# Nanobody mutations at the surface of Lmo2707

The target is the Lmo2707 protein from Bacillota.

Target sequence: MIILNCPMKRDYITELLETYDKDGVTFKKIDEKGMKLTFETNIEDEEKAAKIAKETIKATEIGSVLYFQVSVG

Starting nanobody, numbered sequentially: QVQLVESGGGLVQVGGSLRLSCVVSGSYSSYYILGWYRQAPGKRREMVADIFSSGKTFYAGSVKGRFTISRDNAKKTSYLQMNNVKPEDTGVYYCRLLSYGDYWGQGTQVTVSS

Predicted structure:
Amino acid sequence: MIILNCPMKRDYITELLETYDKDGVTFKKIDEKGMKLTFETNIEDEEKAAKIAKETIKATEIGSVLYFQVSVG
Amino acid sequence: QVQLVESGGGLVQVGGSLRLSCVVSGSYSSYYILGWYRQAPGKRREMVADIFSSGKTFYAGSVKGRFTISRDNAKKTSYLQMNNVKPEDTGVYYCRLLSYGDYWGQGTQVTVSS
């Protein structure tokens, strides 16, 4: 499980991660409660998936100025 | 090699409309974000609109309801329809492709005159 705590722009972040498909790595949102988004990933190395999610968000203009945290849950 | 070429910029009257085009050539992933950005003289470049490979769109608050981003996948082209333009819309408009790489066009000037 990849847990994302993100106060703002959660719709943008969801679209960004759910469209991600580089090197066969995928994300699927399975829960959203308040500012917390929970994603399922298709790879076993969840720490790698969390790093990919963080880097992908920060590559966008919106994501580069967002306050957010990514963790493995 | 990926290249982006903008067109359609020019002079437009306040309240008028203009359509910008961005043709993407070369090979890129099925995962991508096509975007339009703009830079006014003396200001930082800002995001105007993004369209994701899924077709989902997002807009800066200052243009929401007036501008529409769209895409023609067969032509590998992104469009920015600018309606009800304002003087503050004046600037150089850049197309951006974010995929495995991060690619920018050369920019096209839009000037809104009263």

Every structure and change in binding here is a computed prediction, not a measurement.

## CDR3 and its neighbouring loops

How do I33L in the nanobody's CDR1 and S99G in its CDR3 affect binding?

Prediction: Favourably; binding improves. The starting design has no reliable pose, whereas this mutant docks with L33 grazing target Y12 and T60, and G99 grazing target K22. Such light contacts explain little, though glycine may let CDR3 bend into place. Both mutations enter the baseline, the best design so far.

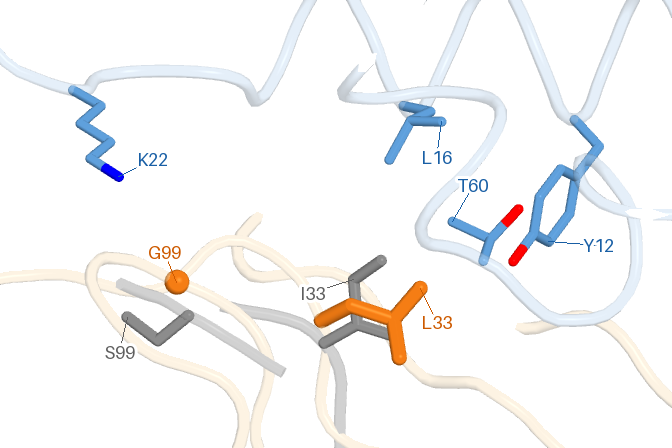
I33L and S99G near target Y12, L16, K22 and T60, with old side chains in gray, new ones in orange and target residues in blue. These views use one predicted model apiece and draw its polar contacts as dashes; the text goes by what most predictions agree on, which may be fewer bonds.

With F52V in CDR2 and Y100Q in CDR3, is binding tightened or loosened?

Prediction: Greatly loosened, by the look of it. Binder F52 lies against Y12, E15, L16 and T19 of a target helix, and Y100 against target K22. Without these rings the model finds no dependable pose, perhaps because valine is too short to cover that stretch of helix. The baseline stays.

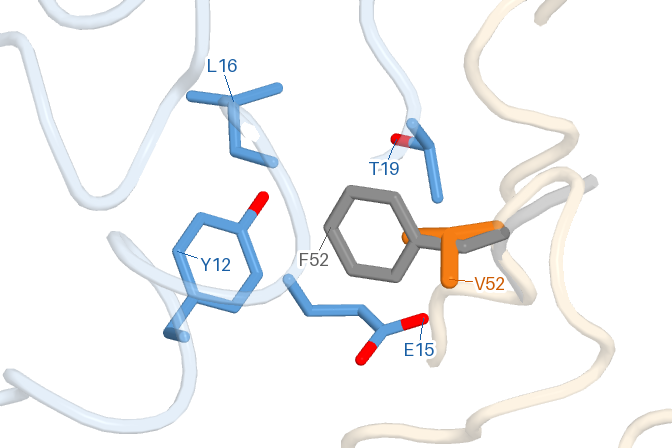
F52V overlaid on the earlier pose, beside target Y12, E15, L16 and T19.

Is the mutant with S30K in CDR1 and G99E worse at binding than the baseline?

Prediction: Yes, it is worse. Binder S30 brushes target D21 and G99 brushes target K22, so both new charges look complementary. Yet the docking becomes uncertain, and the pair is dropped. An opposite charge nearby helps only if the side chain fits.

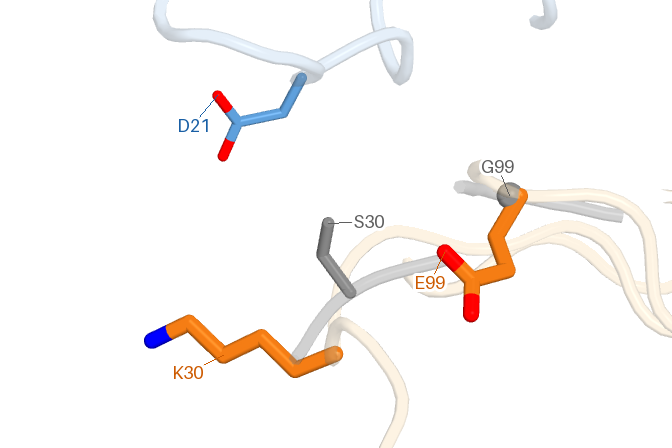
S30K and G99E overlaid on the earlier pose, with target D21.

## Around the target's Y12 helix

Are F58Q in CDR2 and G99D, together, affinity-enhancing, affinity-reducing or affinity-neutral?

Prediction: Strongly affinity-reducing. Binder F58 rests on target D11, Y12 and E15, and glutamine cannot offer the same flat, nonpolar face. Aspartate also restricts the backbone where glycine sits by target K22. Either could explain why no convincing pose remains.

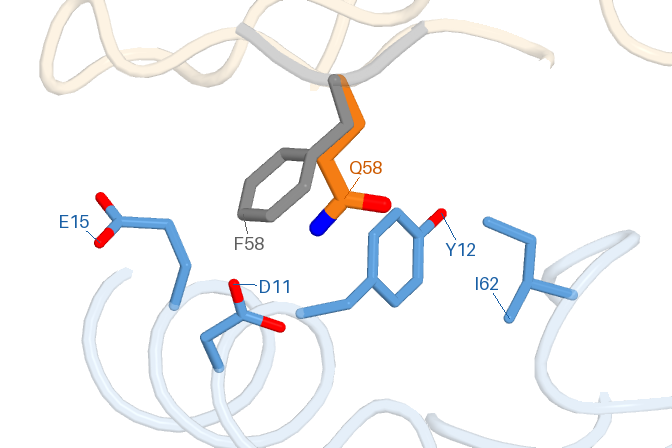
F58Q overlaid on the earlier pose, among target D11, Y12, E15 and I62.

Would F58Y with Y100E be expected to raise or lower binding?

Prediction: Neither; binding likely stays about the same. Binder Y58 keeps the ring against target D11 and Y12 and adds a hydrogen bond to the D11 backbone, but loses the E15 packing. E100 exchanges packing on target K22 for a backbone hydrogen bond, while bringing its negative charge close to target D23. Gains and losses may cancel, and the baseline is retained.

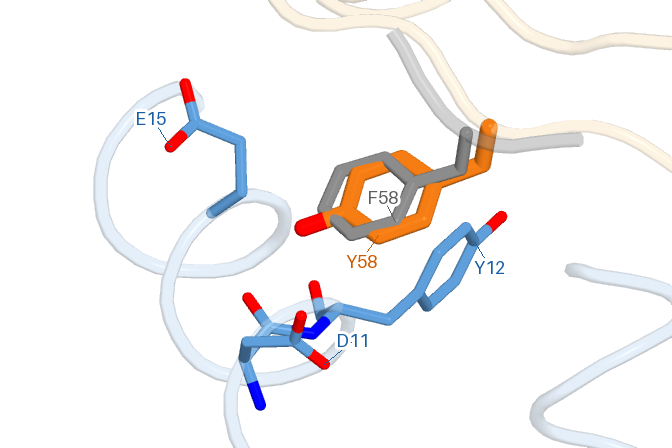
F58Y beside target D11, Y12 and E15.

What is the binding outcome of Y32D in CDR1 with R96N in CDR3?

Prediction: Impaired binding. In the baseline, Y32 lies across target L16, T19, Y20 and T56, and R96 hydrogen-bonds to the backbone of target A59. The mutant cannot be placed with confidence. Both replacements are shorter and may fail to reach these partners.

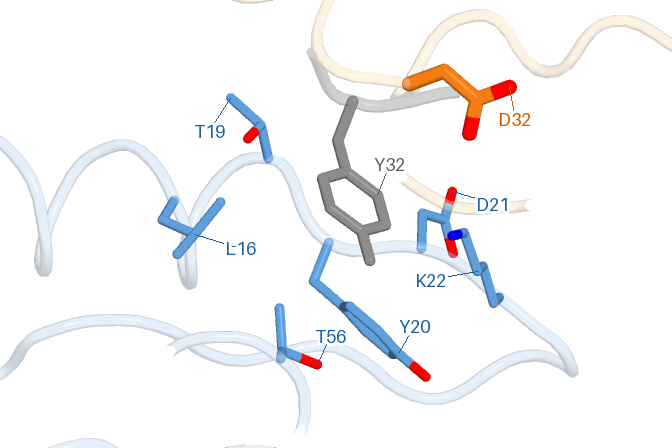
Y32D with target L16, T19, Y20, D21, K22 and T56.

What effect do K56E and F58V, both in CDR2, have on binding?

Prediction: Very unfavourable; binding suffers badly. Binder K56 leans on target E15, so glutamate would put like charges side by side. Valine removes the ring that covers target D11, Y12 and E15. Either change might account for the loss of a settled pose.

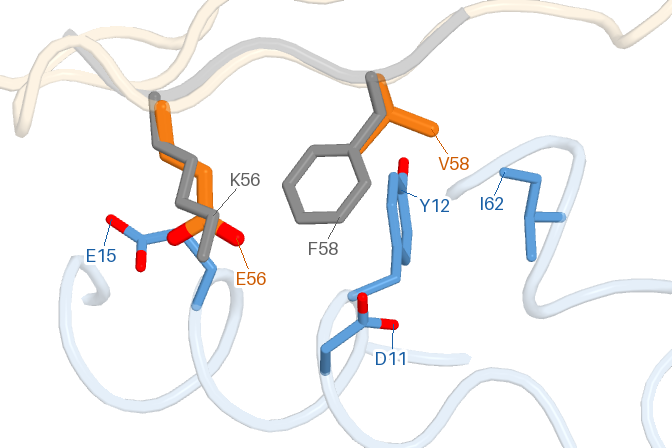
K56E and F58V overlaid on the earlier pose, near target D11, Y12, E15 and I62.

Do D50I and K56R in CDR2 tighten or loosen binding?

Prediction: They appear to loosen it greatly, and the docking is unresolved. Binder D50 both touches and hydrogen-bonds to target Y12, and isoleucine's side chain cannot make that bond. Arginine preserves the positive charge beside target E15, making D50I the likelier cause, although it is not tested alone.

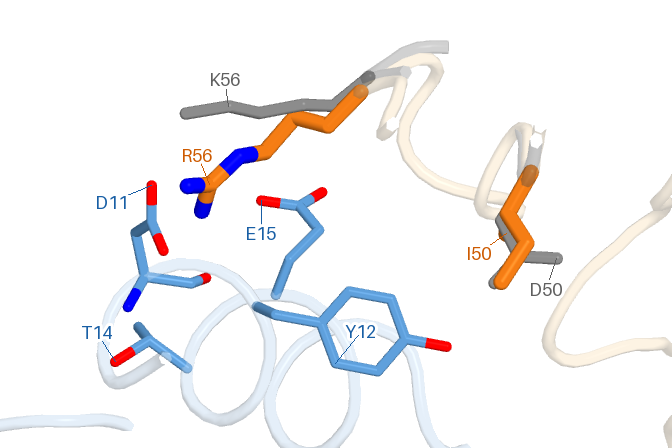
D50I and K56R overlaid on the earlier pose, near target D11, Y12, T14 and E15.

Does the mutant with S30L and D50L bind worse than the baseline?

Prediction: Yes, far worse, again without a trustworthy pose. One leucine puts a nonpolar group beside target D21, and the other removes the hydrogen bond to target Y12. Together with the previous mutant, this suggests that Y12 needs a polar partner at binder position 50.

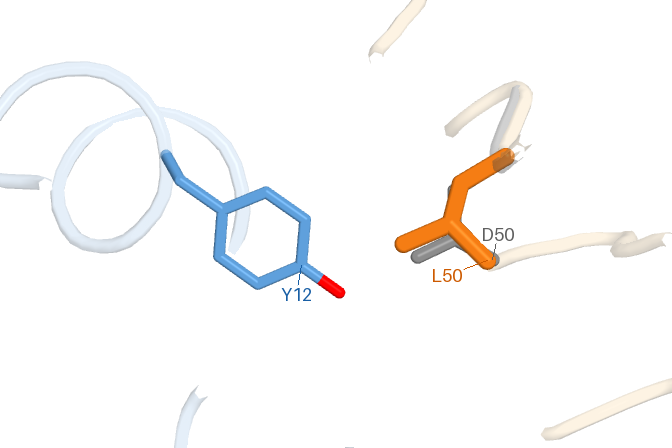
D50L overlaid on the earlier pose, beside target Y12.

## The target's D21–K22 loop

Is G99S with Y100S affinity-enhancing, affinity-reducing or affinity-neutral?

Prediction: Affinity-reducing. The mutant restores the original serine at 99 and removes the ring lying on target K22, and its placement becomes doubtful. Since Y100E is tolerated alongside F58Y, the loss of glycine may matter more. The baseline is unchanged.

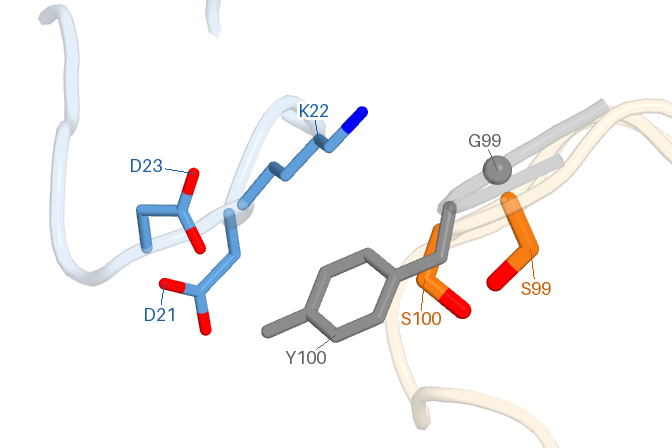
G99S and Y100S near target D21, K22 and D23.

Should Y31L and Y32Q in CDR1 raise or lower binding?

Prediction: Raise it greatly, most likely. Binder Y31 has no steady contact, and L31 only skims target D21. Q32 gives up tyrosine's broad packing, keeping only that on T19, but hydrogen-bonds to target T19, K22 and the L16 backbone. Binder S30 also gains a hydrogen bond to target D21, and L98 settles against target T60.

Glutamine is longer than the aspartate tried earlier, and its amide both donates and accepts hydrogen bonds, which plausibly suits this polar end of the helix. The credit cannot be divided, and both mutations join the baseline.

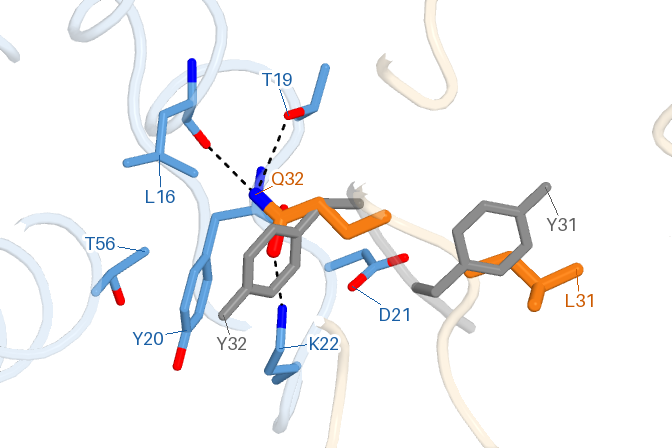
Y31L and Y32Q with target L16, T19, Y20, D21, K22 and T56.

How does binding fare with S30N and, in CDR3, L98P?

Prediction: Severely impaired. Binder N30 loses serine's hydrogen bond to target D21. Where L98 rests on target A59 and T60, proline merely grazes A59 and may distort the loop. Binder Q32 also loses its bond to target K22, suggesting that the disturbance spreads. Neither mutation is kept.

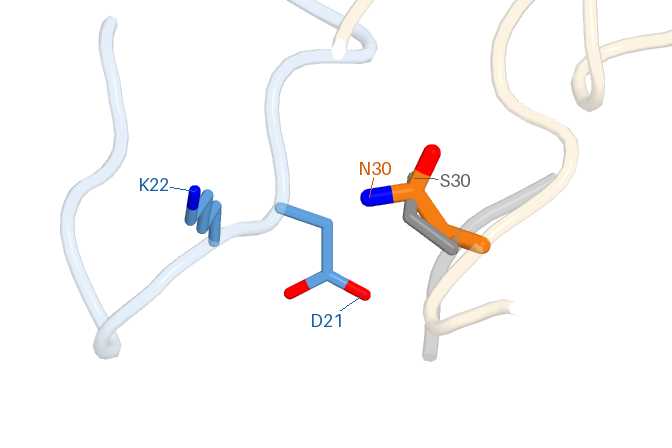
S30N beside target D21 and K22.

How do Y100K and D102V in CDR3 affect binding?

Prediction: Very favourably; binding improves greatly. K100 touches target K22 more lightly than tyrosine does, and V102 just reaches target A59, where aspartate has no steady contact. Binder G99 gains a backbone hydrogen bond to K22, while L98 loses its packing on A59 and T60.

These contacts do not explain so large a gain. Adding a positive charge and removing a negative one may suit a surface bearing D21, D23 and E61. Both mutations are carried into the baseline.

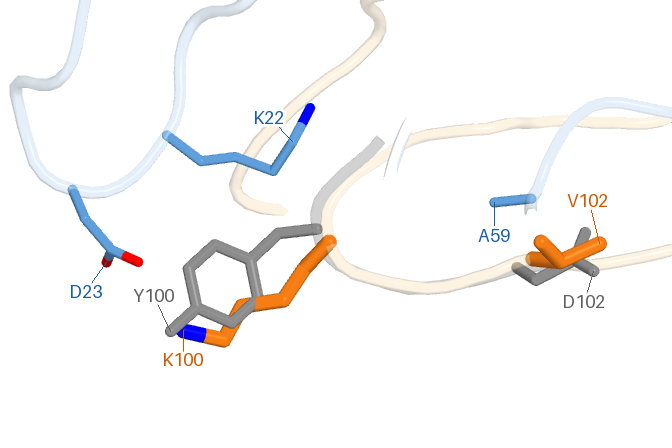
Y100K and D102V near target K22, D23 and A59.

## The target's helices and the loop beyond

With D50T and R96Y, is binding tightened or loosened?

Prediction: Much loosened, it seems. Binder T50 loses the hydrogen bond to target Y12, so polarity alone appears insufficient here. Y96 only brushes target A59, T60 and E61, without arginine's bond to the A59 backbone. Binder V102 now packs against A59, but that apparently cannot offset two lost bonds.

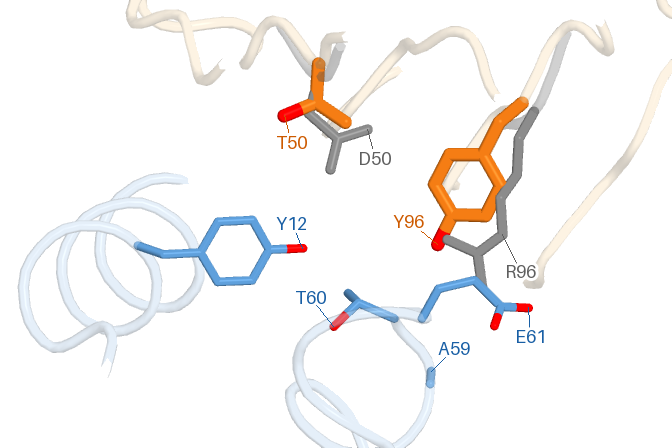
D50T and R96Y with target Y12, A59, T60 and E61.

Is the mutant with L33V and F58H a worse binder than the baseline?

Prediction: Yes, much worse, with no clear docking. Valine shortens a binder side chain that only just reaches target Y12 and T60. Histidine keeps a ring at 58, but a smaller, more polar one, which may cover target D11, Y12 and E15 less well.

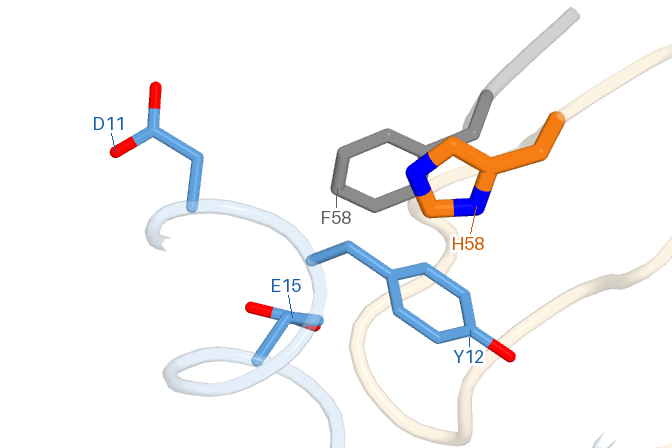
F58H beside target D11, Y12 and E15.

Do S53Y and S54N in CDR2 enhance affinity, reduce it or leave it alone?

Prediction: They reduce it sharply. Binder N54 keeps serine's hydrogen bond to target E15, and Y53 loses only a faint contact with target T19. The contacts leave the size of the drop unexplained, though larger side chains might strain this turn.

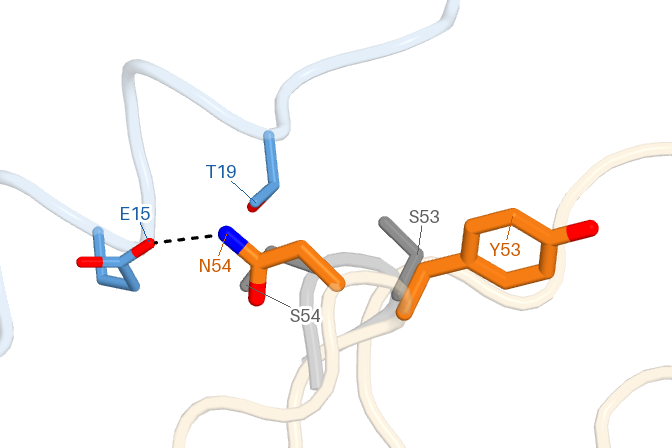
S53Y and S54N near target E15 and T19.

Would F52I with G99T be expected to raise or lower binding?

Prediction: Lower it steeply, most likely. Isoleucine is hydrophobic but lacks the broad face that binder F52 lays on target Y12, E15, L16 and T19. Threonine may prevent the backbone shape that lets G99 bond to target K22. No reliable pose emerges, and the baseline stands.

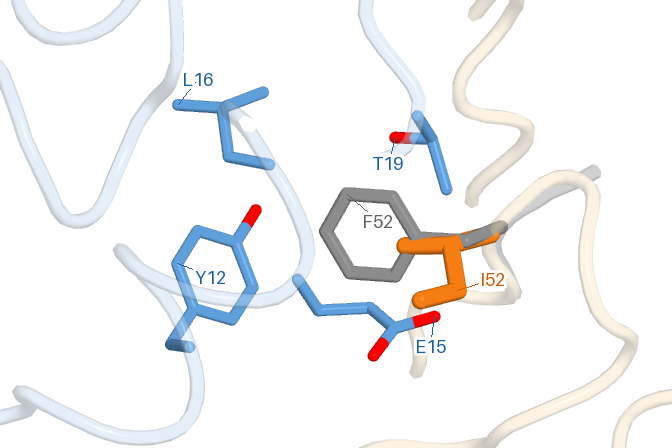
F52I overlaid on the earlier pose, beside target Y12, E15, L16 and T19.

## What this target wants from a binder

The best design carries Y31L, Y32Q, I33L, S99G, Y100K and D102V. It has a confidently modelled interface and is predicted to bind far better than the start.

Final sequence: QVQLVESGGGLVQVGGSLRLSCVVSGSYSSLQLLGWYRQAPGKRREMVADIFSSGKTFYAGSVKGRFTISRDNAKKTSYLQMNNVKPEDTGVYYCRLLGKGVYWGQGTQVTVSS

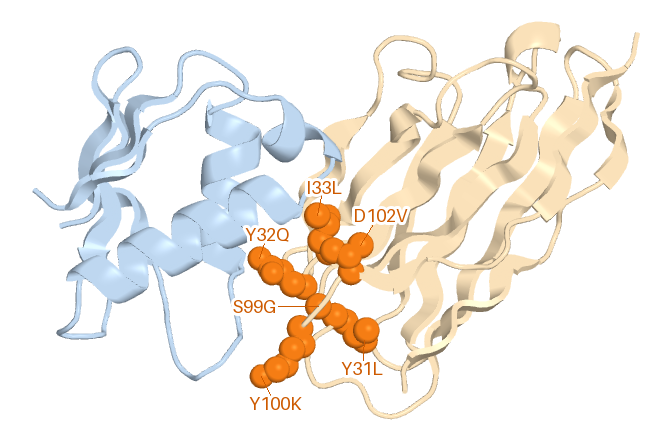
The final complex, with the target in pale blue, the binder in pale orange and side chains that differ from the start as orange spheres.

Because the mutations come in pairs, preferences at single positions are inferences. Along the target helix from D11 to T19, the predictions favor large aromatic rings: phenylalanine at binder 52, and phenylalanine or tyrosine at 58. Around these, binder D50 hydrogen-bonds to target Y12, while S54 bonds to target E15 and K56 lies against it.

From the end of that helix into the D21–K22 loop, they favor well-placed hydrogen bonds. Binder Q32 reaches target L16, T19 and K22, S30 bonds to D21 and K22, and the G99 backbone bonds to K22. On the other flank, binder R96 bonds to the backbone of target A59, and framework Y37 rests on target E61. The lightly touching L31, L33, K100 and V102 all arrive in favorable pairs, though their roles are less clear.

The predictions argue against smaller side chains at binder 52 and 58, nonpolar ones at 50, a negative charge at 56 and proline at 98. They also discourage added bulk at 30, 53 and 54, and replacing R96 or G99.